# Nanobody substitutions against a DUF374 protein

The target is a bacterial DUF374 domain-containing protein.

Target sequence: MLKKISRKLALYLLPFIGSVLIKILYKTNKKVFHAPQELSDENFIMACWHGELLMIPYAYLKYRKTPHVKLIISDHFDGTLIAKTLSYFGFGTIRGSSRRNAARALLQAIKALKEGCDLGITPDGPKGPRHEVADGIIVMAQKADVKITLVEIKPSSFWQLNSWDKFVIPKPFGTITYYISDLIDIGGLELEEARTLIKEGLLKHEQ

Starting nanobody, numbered sequentially along the chain: QVQLQESGGGLVQAGGSLRLSCAASGNIKSINAMGWYRQAPGKEREFVAAIRRRGITSYADSVKGRFTISRDNAKNTVYLQMNSLKPEDTAVYYCASSGQRYWGQGTQVTVSS

This is the structural model for those sequences.
């Protein structure tokens, strides 16, 4: 009973608070973009490391004012909180984190991409290891014939959690630097070649 | 900017066929996915079929096996061949591209019983 009541309150309050905090952190930081002036209108996969995820909505919204994007999110309670938070930015979700649900999530992602939806993914998530590129992003891009943009988000001042992903929270009144690549076609690459290209691209500005 | 123009709609008896066309012009190199959506009166717009530049297709379950989407890249045109039409296929059919950011004006398809 107490756990169910706490979860209801969390589902109601935390996503709204989270969305407000993300907006405040964005507004209070100066922004610097090392990014193409525009991306092609074709649909794409937007990738960033799990530890840099907090400020990703604004990387997407730079190029797509009317969002048509889904993120792959755990089907557990914490994933429901994230999904509701992202809905305030116009983002949809594809749910799945177990081995069985991961296969379903992959197929749903491929279908969404084929139909022209954008997709957000963390190549090292949801469980790591940190900065390792799982096969999923490569399979999705190749099966759906979709290009990838690689995003790094580097705040000048931040809190960093002691977690597997070393999750970064920008402090207010600093500078957030976005590095956003042009669209990359991996359609003809071997698995390990694609993995290396994505990993090196996502670590390009790592200190 | 991308401009989309549908054609080929009309009235047909149940069991009949129609072929819809959608011609794209403007910044056509930005178009990777093109597709068809439909909206019946009083209903939400729904996905019908999509095709990508390299020929990969997807279909709604309700039309799979009856509808075929194809693409002529030289003409920048996408076609929807609709066979075995049913009264429930009656709708305005819209061409769309680039993740539904560009839409045609729509073409009426009416299937009489």
């Amino acid at each position: 009973m107490l756990k169910k009541i706490s979860r209801k309150l969390a589902l109601y309050l935390l996503p709204f608070i989270g969305s407000v905090l993300i907006k405040i952190l964005y507004k209070t930081n100066k922004k610097v973009f090392h990014a193409p002036q525009e991306l092609s209108d074709e649909n794409f996969i937007m990738a960033c490391w799990h530890g840099e995820l907090l400020m990703i909505p604004y990387a997407y919204l730079k190029y797509r004012k009317t969002p048509h994007v889904k993120l792959i999110i755990s089907d557990h309670f914490d994933g429901t909180l994230i999904a509701k938070t992202l809905s305030y930015f116009g983002f949809g979700t594809i749910r799945g984190s177990s081995r069985r649900n991961a296969a379903r999530a992959l197929l749903q992602a491929i279908k969404a991409l084929k139909e022209g939806c954008d997709l957000g993914i963390t190549p090292d998530g949801p469980k790591g290891p940190r900065h390792e590129v799982a096969d999923g992003i490569i399979v999705m891009a190749q099966k759906a014939d979709v290009k990838i943009t690689l995003v790094e988000i580097k705040p000048s001042s931040f809190w960093q959690l002691n977690s597997w992903d070393k999750f970064v929270i920008p402090k207010p009144f600093g500078t957030i630097t976005y590095y956003i690549s042009d669209l990359i076609d991996i359609g003809g690459l071997e698995l390990e070649e694609a993995r290396t290209l994505i990993k090196e691209g996502l670590l390009k500005h790592e200190q | 900017q991308v401009q989309l123009q549908e054609s080929g709609g009309g009235l047909v008896q149940a069991g009949g066929s129609l072929r819809l066309s959608c011609a794209a012009s403007g910044n056509i190199k930005s178009i990777n996915a093109m597709g068809w959506y439909r909206q019946a009166p009083g209903k939400e717009r729904e996905f019908v079929a999509a095709i990508r530049r390299r020929g990969i297709t997807s279909y709604a379950d309700s039309v799979k096996g009856r509808f075929t989407i194809s693409r002529d890249n030289a003409k920048n045109t996408v076609y929807l061949q609709m066979n075995s039409l049913k009264p429930e296929d009656t709708a305005v059919y819209y061409c769309a591209s680039s993740g539904q950011r560009y839409w045609g004006q729509g073409t009426q398809v009416t299937v009489s019983s």

All structures and binding changes here are computed predictions, not measurements.

## Mutant 1

Could Ala50→Pro and Arg101→Pro cost the binder some of its grip on the target?

Yes, the predicted grip loosens, and the mutant cannot be placed reliably. Ala50 in CDR2 only grazes the target, but Arg101 in CDR3 forms a salt bridge with target Asp118 and hydrogen-bonds to the backbone of target Asp41. Proline's side chain can do neither, though either substitution could be responsible.

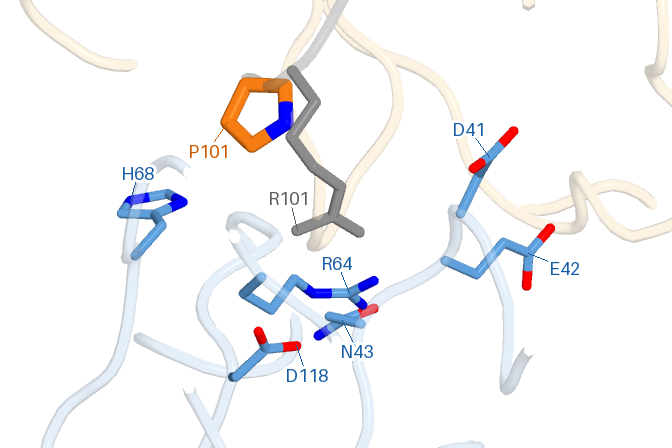
Arg101→Pro near target Asp41, Arg64 and Asp118, with the old side chain gray, the new one orange and target residues blue. These views use one predicted model apiece and draw its polar contacts as dashes; the discussion ignores those that don't recur across predictions.

## Mutant 2

Do Arg52→Asn and Arg54→Tyr, both in CDR2, damage binding?

They do; modelled binding suffers, and the pose becomes uncertain. Arg52 hydrogen-bonds to target Asn43 and the backbones of Leu113, Ala144 and Asp145, while Arg54 forms salt bridges with target Asp145 and Asp185. Removing positive charge from this acidic patch plausibly explains the loss.

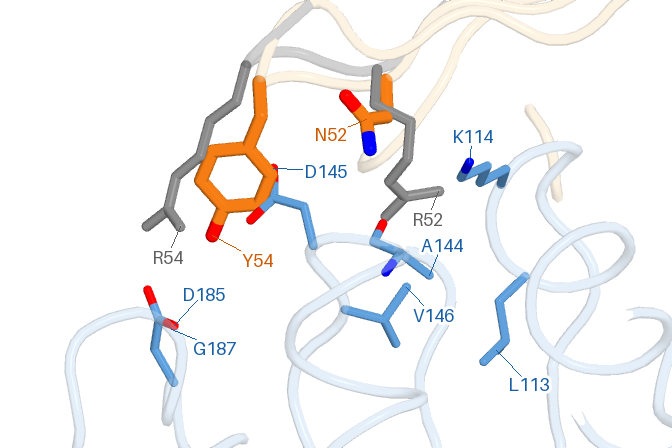
Arg52→Asn and Arg54→Tyr laid onto the parent's pose, near target Leu113, Asp145 and Asp185.

## Mutant 3

Assuming the Arg52→Ile mutant were built, would it bind better than the parent sequence?

Probably not; it is expected to fall short, and no dependable pose emerges. Isoleucine has neither arginine's reach nor its hydrogen-bond donors, so the polar network at this position appears to matter in its own right.

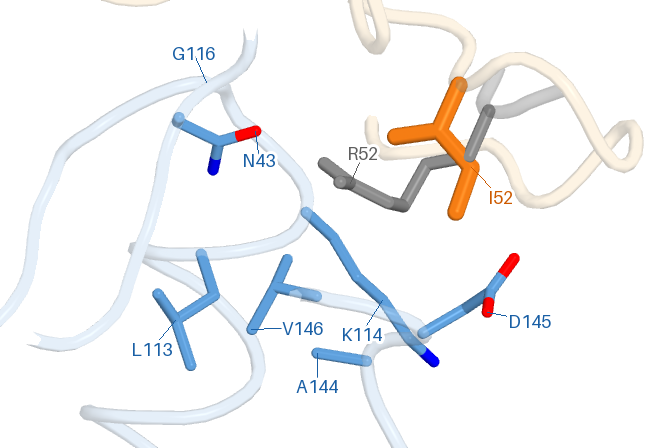
Arg52→Ile near target Asn43, Leu113, Ala144 and Asp145.

## Mutant 4

Could Ala33→Leu and Tyr102→His weaken the binder's hold?

No, the predicted hold tightens, and this mutant becomes the parent sequence. In CDR1, Ala33 only brushed the target, whereas Leu33 hydrogen-bonds through its backbone to target Glu42. His102 in CDR3 keeps tyrosine's hydrogen bond to target Asp41, with less packing.

Binder Asn32 and Ser98 also gain bonds to Glu42, and framework Tyr37 bonds to the backbone of target Glu115. Binder Ser30 loses its hold on Asp41 and Glu42, and Ser98 its bond to Asp41. The interface seems to resettle, and neither substitution can take sole credit.

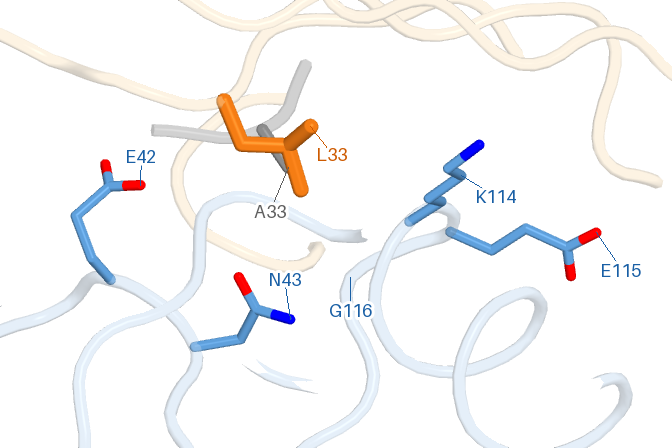
Ala33→Leu near target Glu42, Lys114 and Glu115.

## Mutant 5

Does Gly99→His harm binding?

It does; predicted binding suffers badly, with no trustworthy pose. Gly99 in CDR3 lies just within reach of target His68 and Gly116. A ring may not fit there, or the loop may need a backbone shape that glycine allows.

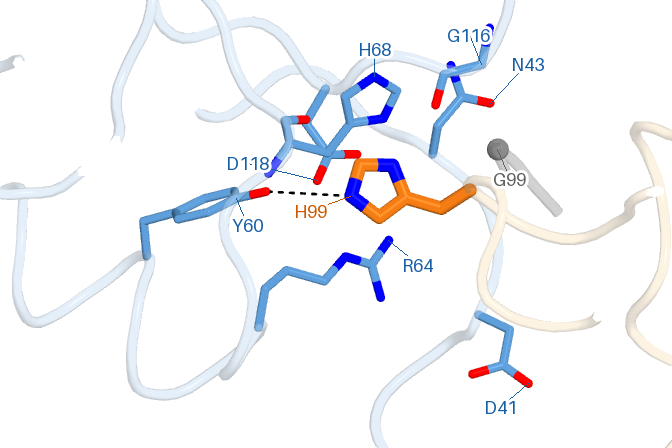
Gly99→His near target Arg64, His68 and Gly116.

## Mutant 6

If built, would the Asn32→Thr mutant outdo the parent sequence?

Probably not; it is predicted to fall far short, and its placement is unclear. Asn32 in CDR1 rests against target Glu42 and hydrogen-bonds to it through its own backbone. Threonine could in principle keep that bond, but branching close to the backbone may disturb the fit.

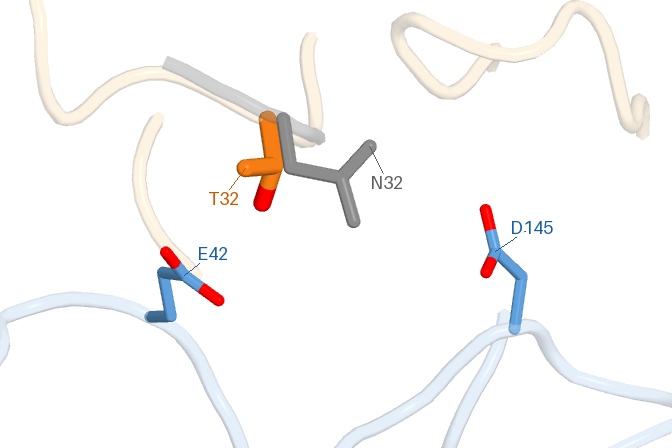
Asn32→Thr near target Glu42 and Asp145.

## Mutant 7

Could Lys29→Tyr and Leu33→Tyr, both in CDR1, cost the binder some grip?

Yes, the modelled grip loosens. Position 29 makes no lasting contact with either side chain. Tyr33 keeps the backbone bond to target Glu42, lies against target Glu115 and Gly116, and bonds to the Glu115 backbone, as binder Gln100 now does too. These added contacts do not explain the decline.

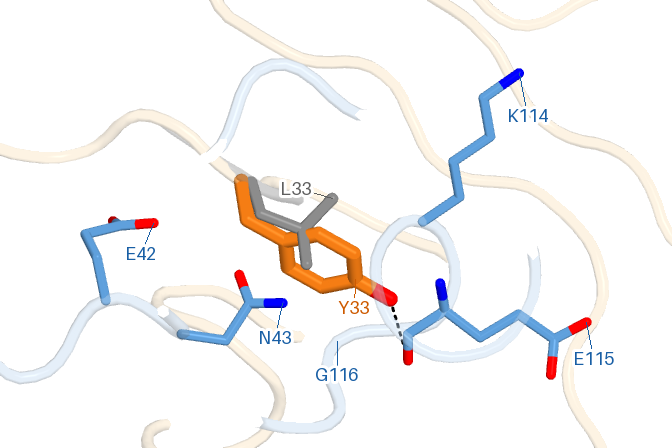
Leu33→Tyr near target Glu42, Glu115 and Gly116.

## Mutant 8

Do Ser58→Pro and Gly99→Asp impair binding?

They do; computed binding drops sharply, and the pose is unresolved. Ser58 in CDR2 sits against target Lys114, and proline may distort its strand. Aspartate adds bulk and charge where Gly99 skims target His68 and Gly116. The result fits a need for glycine, though the proline could also contribute.

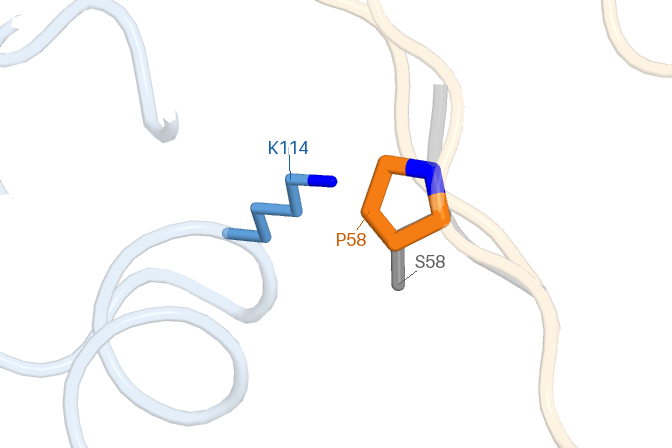
Ser58→Pro laid onto the parent's pose, near target Lys114.

## Mutant 9

Would a nanobody carrying Arg52→Lys and Arg101→Val beat the parent sequence?

Probably not; it is expected to bind far more weakly. Lys52 keeps contact with target Asp145, including the backbone bond, but loses arginine's bonds to Asn43, Leu113 and Ala144. Val101 still touches target Arg64 and removes a like-charge pairing there, but gives up the Asp118 salt bridge and Asp41 contact. Both substitutions shed interactions, so either may drive the loss.

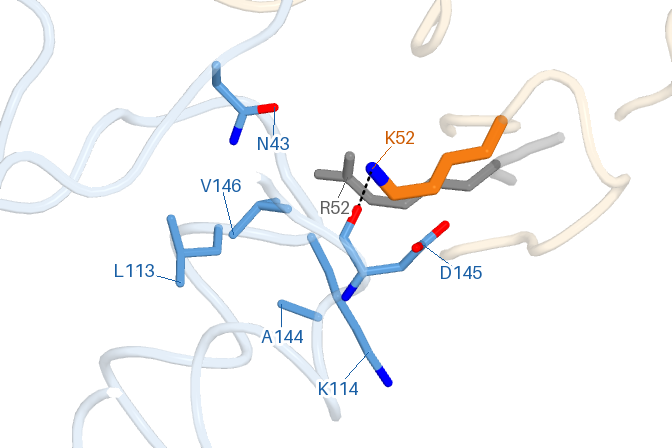
Arg52→Lys near target Asn43, Leu113, Ala144 and Asp145.

## Mutant 10

Could Ile56→Ser and Gln100→Leu loosen the binder's grip?

Yes, the predicted grip loosens greatly, leaving no reliable pose. Ile56 in CDR2 leans on target Lys114 and Asp145, and serine offers less surface. Gln100 in CDR3 touches and hydrogen-bonds to target His68, a bond that leucine's side chain cannot make. The two effects cannot be separated.

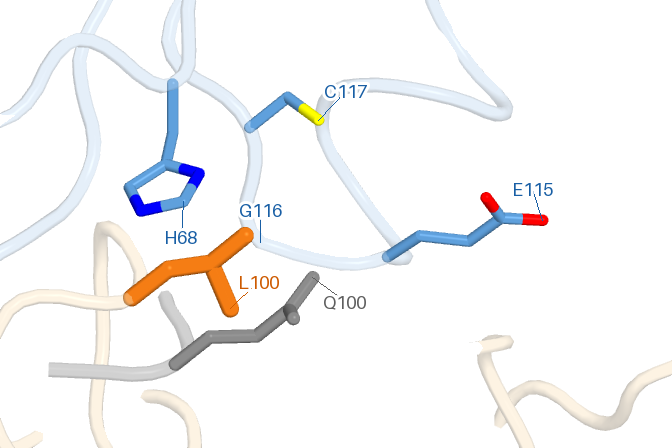
Gln100→Leu near target His68, Glu115 and Gly116.

## Mutant 11

Does Ser98→Gly damage binding?

It doesn't; predicted binding improves, and this mutant is the new parent sequence. Ser98 in CDR3 pressed against target Asp41 and Glu42 and hydrogen-bonded to the latter, while glycine hardly meets them. However, binder Asn32 now bonds to the backbone of target Asp145, Gln100 bonds to that of Glu115, and His102 settles against Asp41. Removing the side chain may let its neighbours fit better.

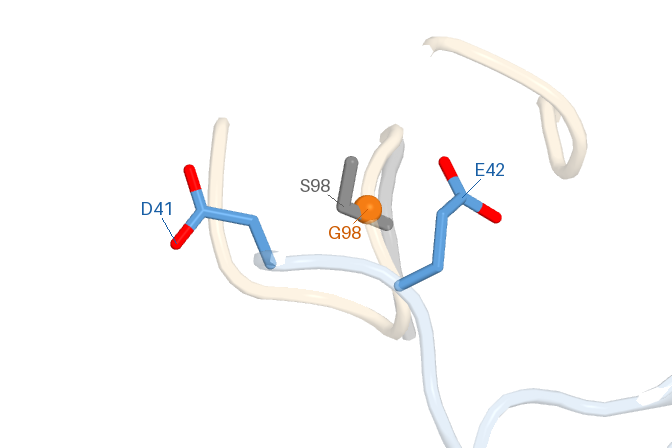
Ser98→Gly near target Asp41 and Glu42.

## Mutant 12

Assuming it were made, would a mutant with Ile56→Asn and Arg101→Asp outperform the parent sequence?

Probably not; it is predicted to fall well short, with its position on the target in doubt. Asparagine puts a polar group where Ile56 meets target Lys114 and Asp145. Asp101 replaces the salt-bridge partner of target Asp118 with a like charge, also near target Asp41. Repulsion is plausible, but either substitution could be the cause.

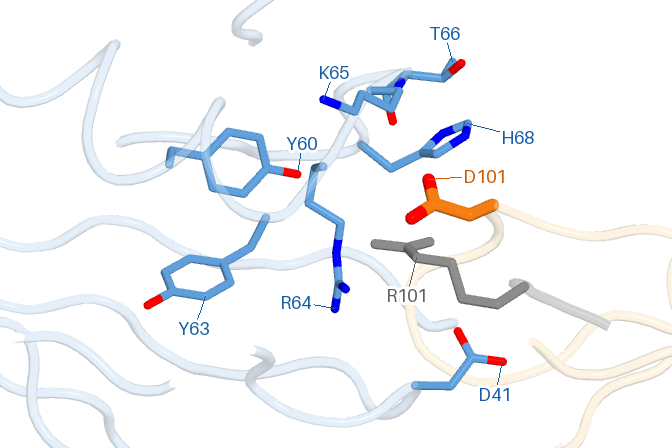
Arg101→Asp near target Asp41, Arg64 and His68.

## Mutant 13

Could Ser30→Pro and Arg54→Lys cost the binder some of its hold?

No, the modelled hold tightens, and both substitutions join the parent sequence. Ser30 in CDR1 only grazed target Glu42, and Pro30 makes no lasting contact. Lys54 preserves arginine's packing and salt bridge with target Asp145, while binder Asn32 loses its bond to that residue's backbone. The contacts do not explain the gain, although proline might stiffen CDR1 helpfully.

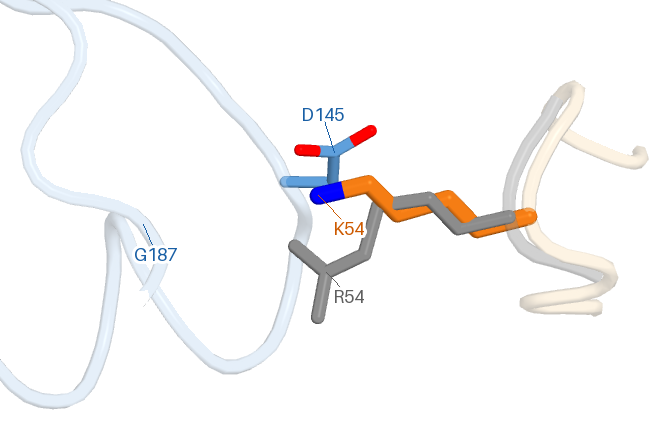
Arg54→Lys near target Asp145 and Gly187.

## Mutant 14

Do Leu33→Ala and Gln100→Met hurt binding?

They do; predicted binding suffers severely. Ala33 keeps the backbone bond to target Glu42, and binder Asn32 regains its bond to the Asp145 backbone. Met100 still touches target His68 but lacks glutamine's bond to the Glu115 backbone. That missing bond may matter, as may the lost bulk of leucine.

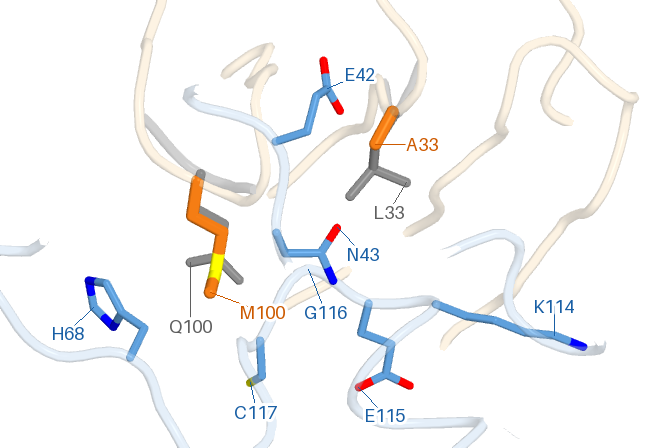
Gln100→Met and Leu33→Ala near target Glu42, His68 and Glu115.

## Mutant 15

If the Gly98→Asn mutant were built, would it beat the parent sequence?

Probably not; it is expected to be far weaker. Asparagine makes fuller contact with target Asp41 and Glu42 than glycine does, but binder Asn32 and Leu33 lose their backbone bonds to Glu42, and Asn32 its bond to target Asp145. With glycine also ahead of serine, a side chain here seems to get in CDR1's way.

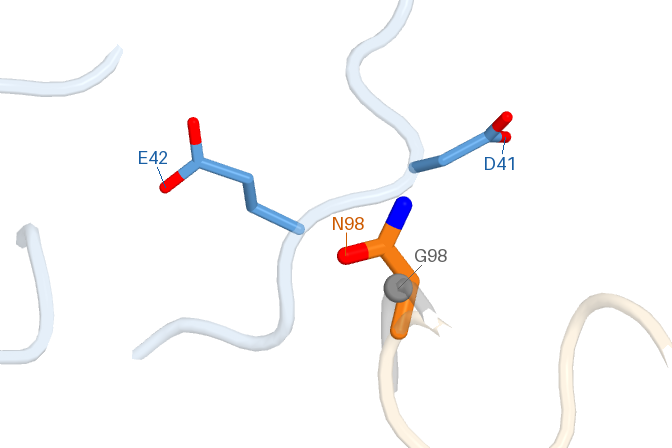
Gly98→Asn near target Asp41 and Glu42.

## What the target wants from a binder

The best design overall is mutant 13, which carries Ser30→Pro, Ala33→Leu, Arg54→Lys, Ser98→Gly and Tyr102→His. It has a confidently modelled interface and is predicted to bind far better than the starting nanobody.

Final sequence: QVQLQESGGGLVQAGGSLRLSCAASGNIKPINLMGWYRQAPGKEREFVAAIRRKGITSYADSVKGRFTISRDNAKNTVYLQMNSLKPEDTAVYYCASGGQRHWGQGTQVTVSS

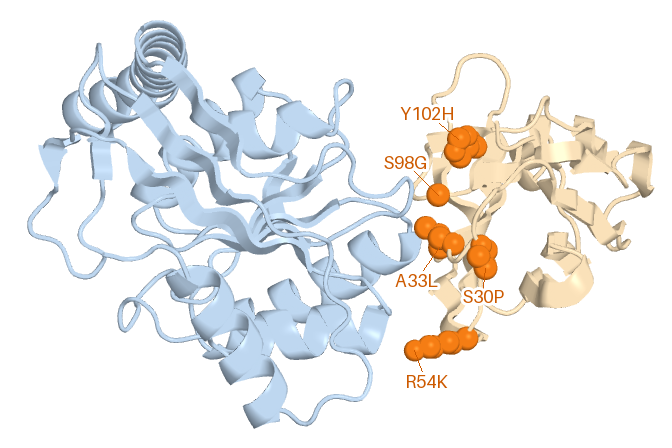
The final complex, with the target pale blue, the binder pale orange and side chains that differ from the start as orange spheres.

The predictions favor a binder that meets the target's acidic residues and exposed backbone with hydrogen-bond donors and positive charge. In CDR2, that means arginine at 52, reaching target Asn43, Leu113, Ala144 and Asp145, and a positive residue at 54 facing Asp145. In CDR1, Asn32 and Leu33 hold target Glu42 through their backbones, while framework Tyr37 and Phe47 meet target Glu115.

In CDR3, the predictions favor glycine at 98 and 99. They also support Gln100 beside target His68 and Glu115, Arg101 paired with Asp118, and His102 against Asp41, along with hydrophobic Ile56 in CDR2 against Lys114. The evidence for these last choices, as for positions 30, 33 and 54, comes only from paired substitutions.

The predictions argue against replacing Arg52, threonine at 32, side chains at 98 or 99 and, more tentatively, removing the polar groups at 100 and 101. Extra contact alone is a poor guide, since a larger side chain can touch more of the target while its neighbours lose their hydrogen bonds.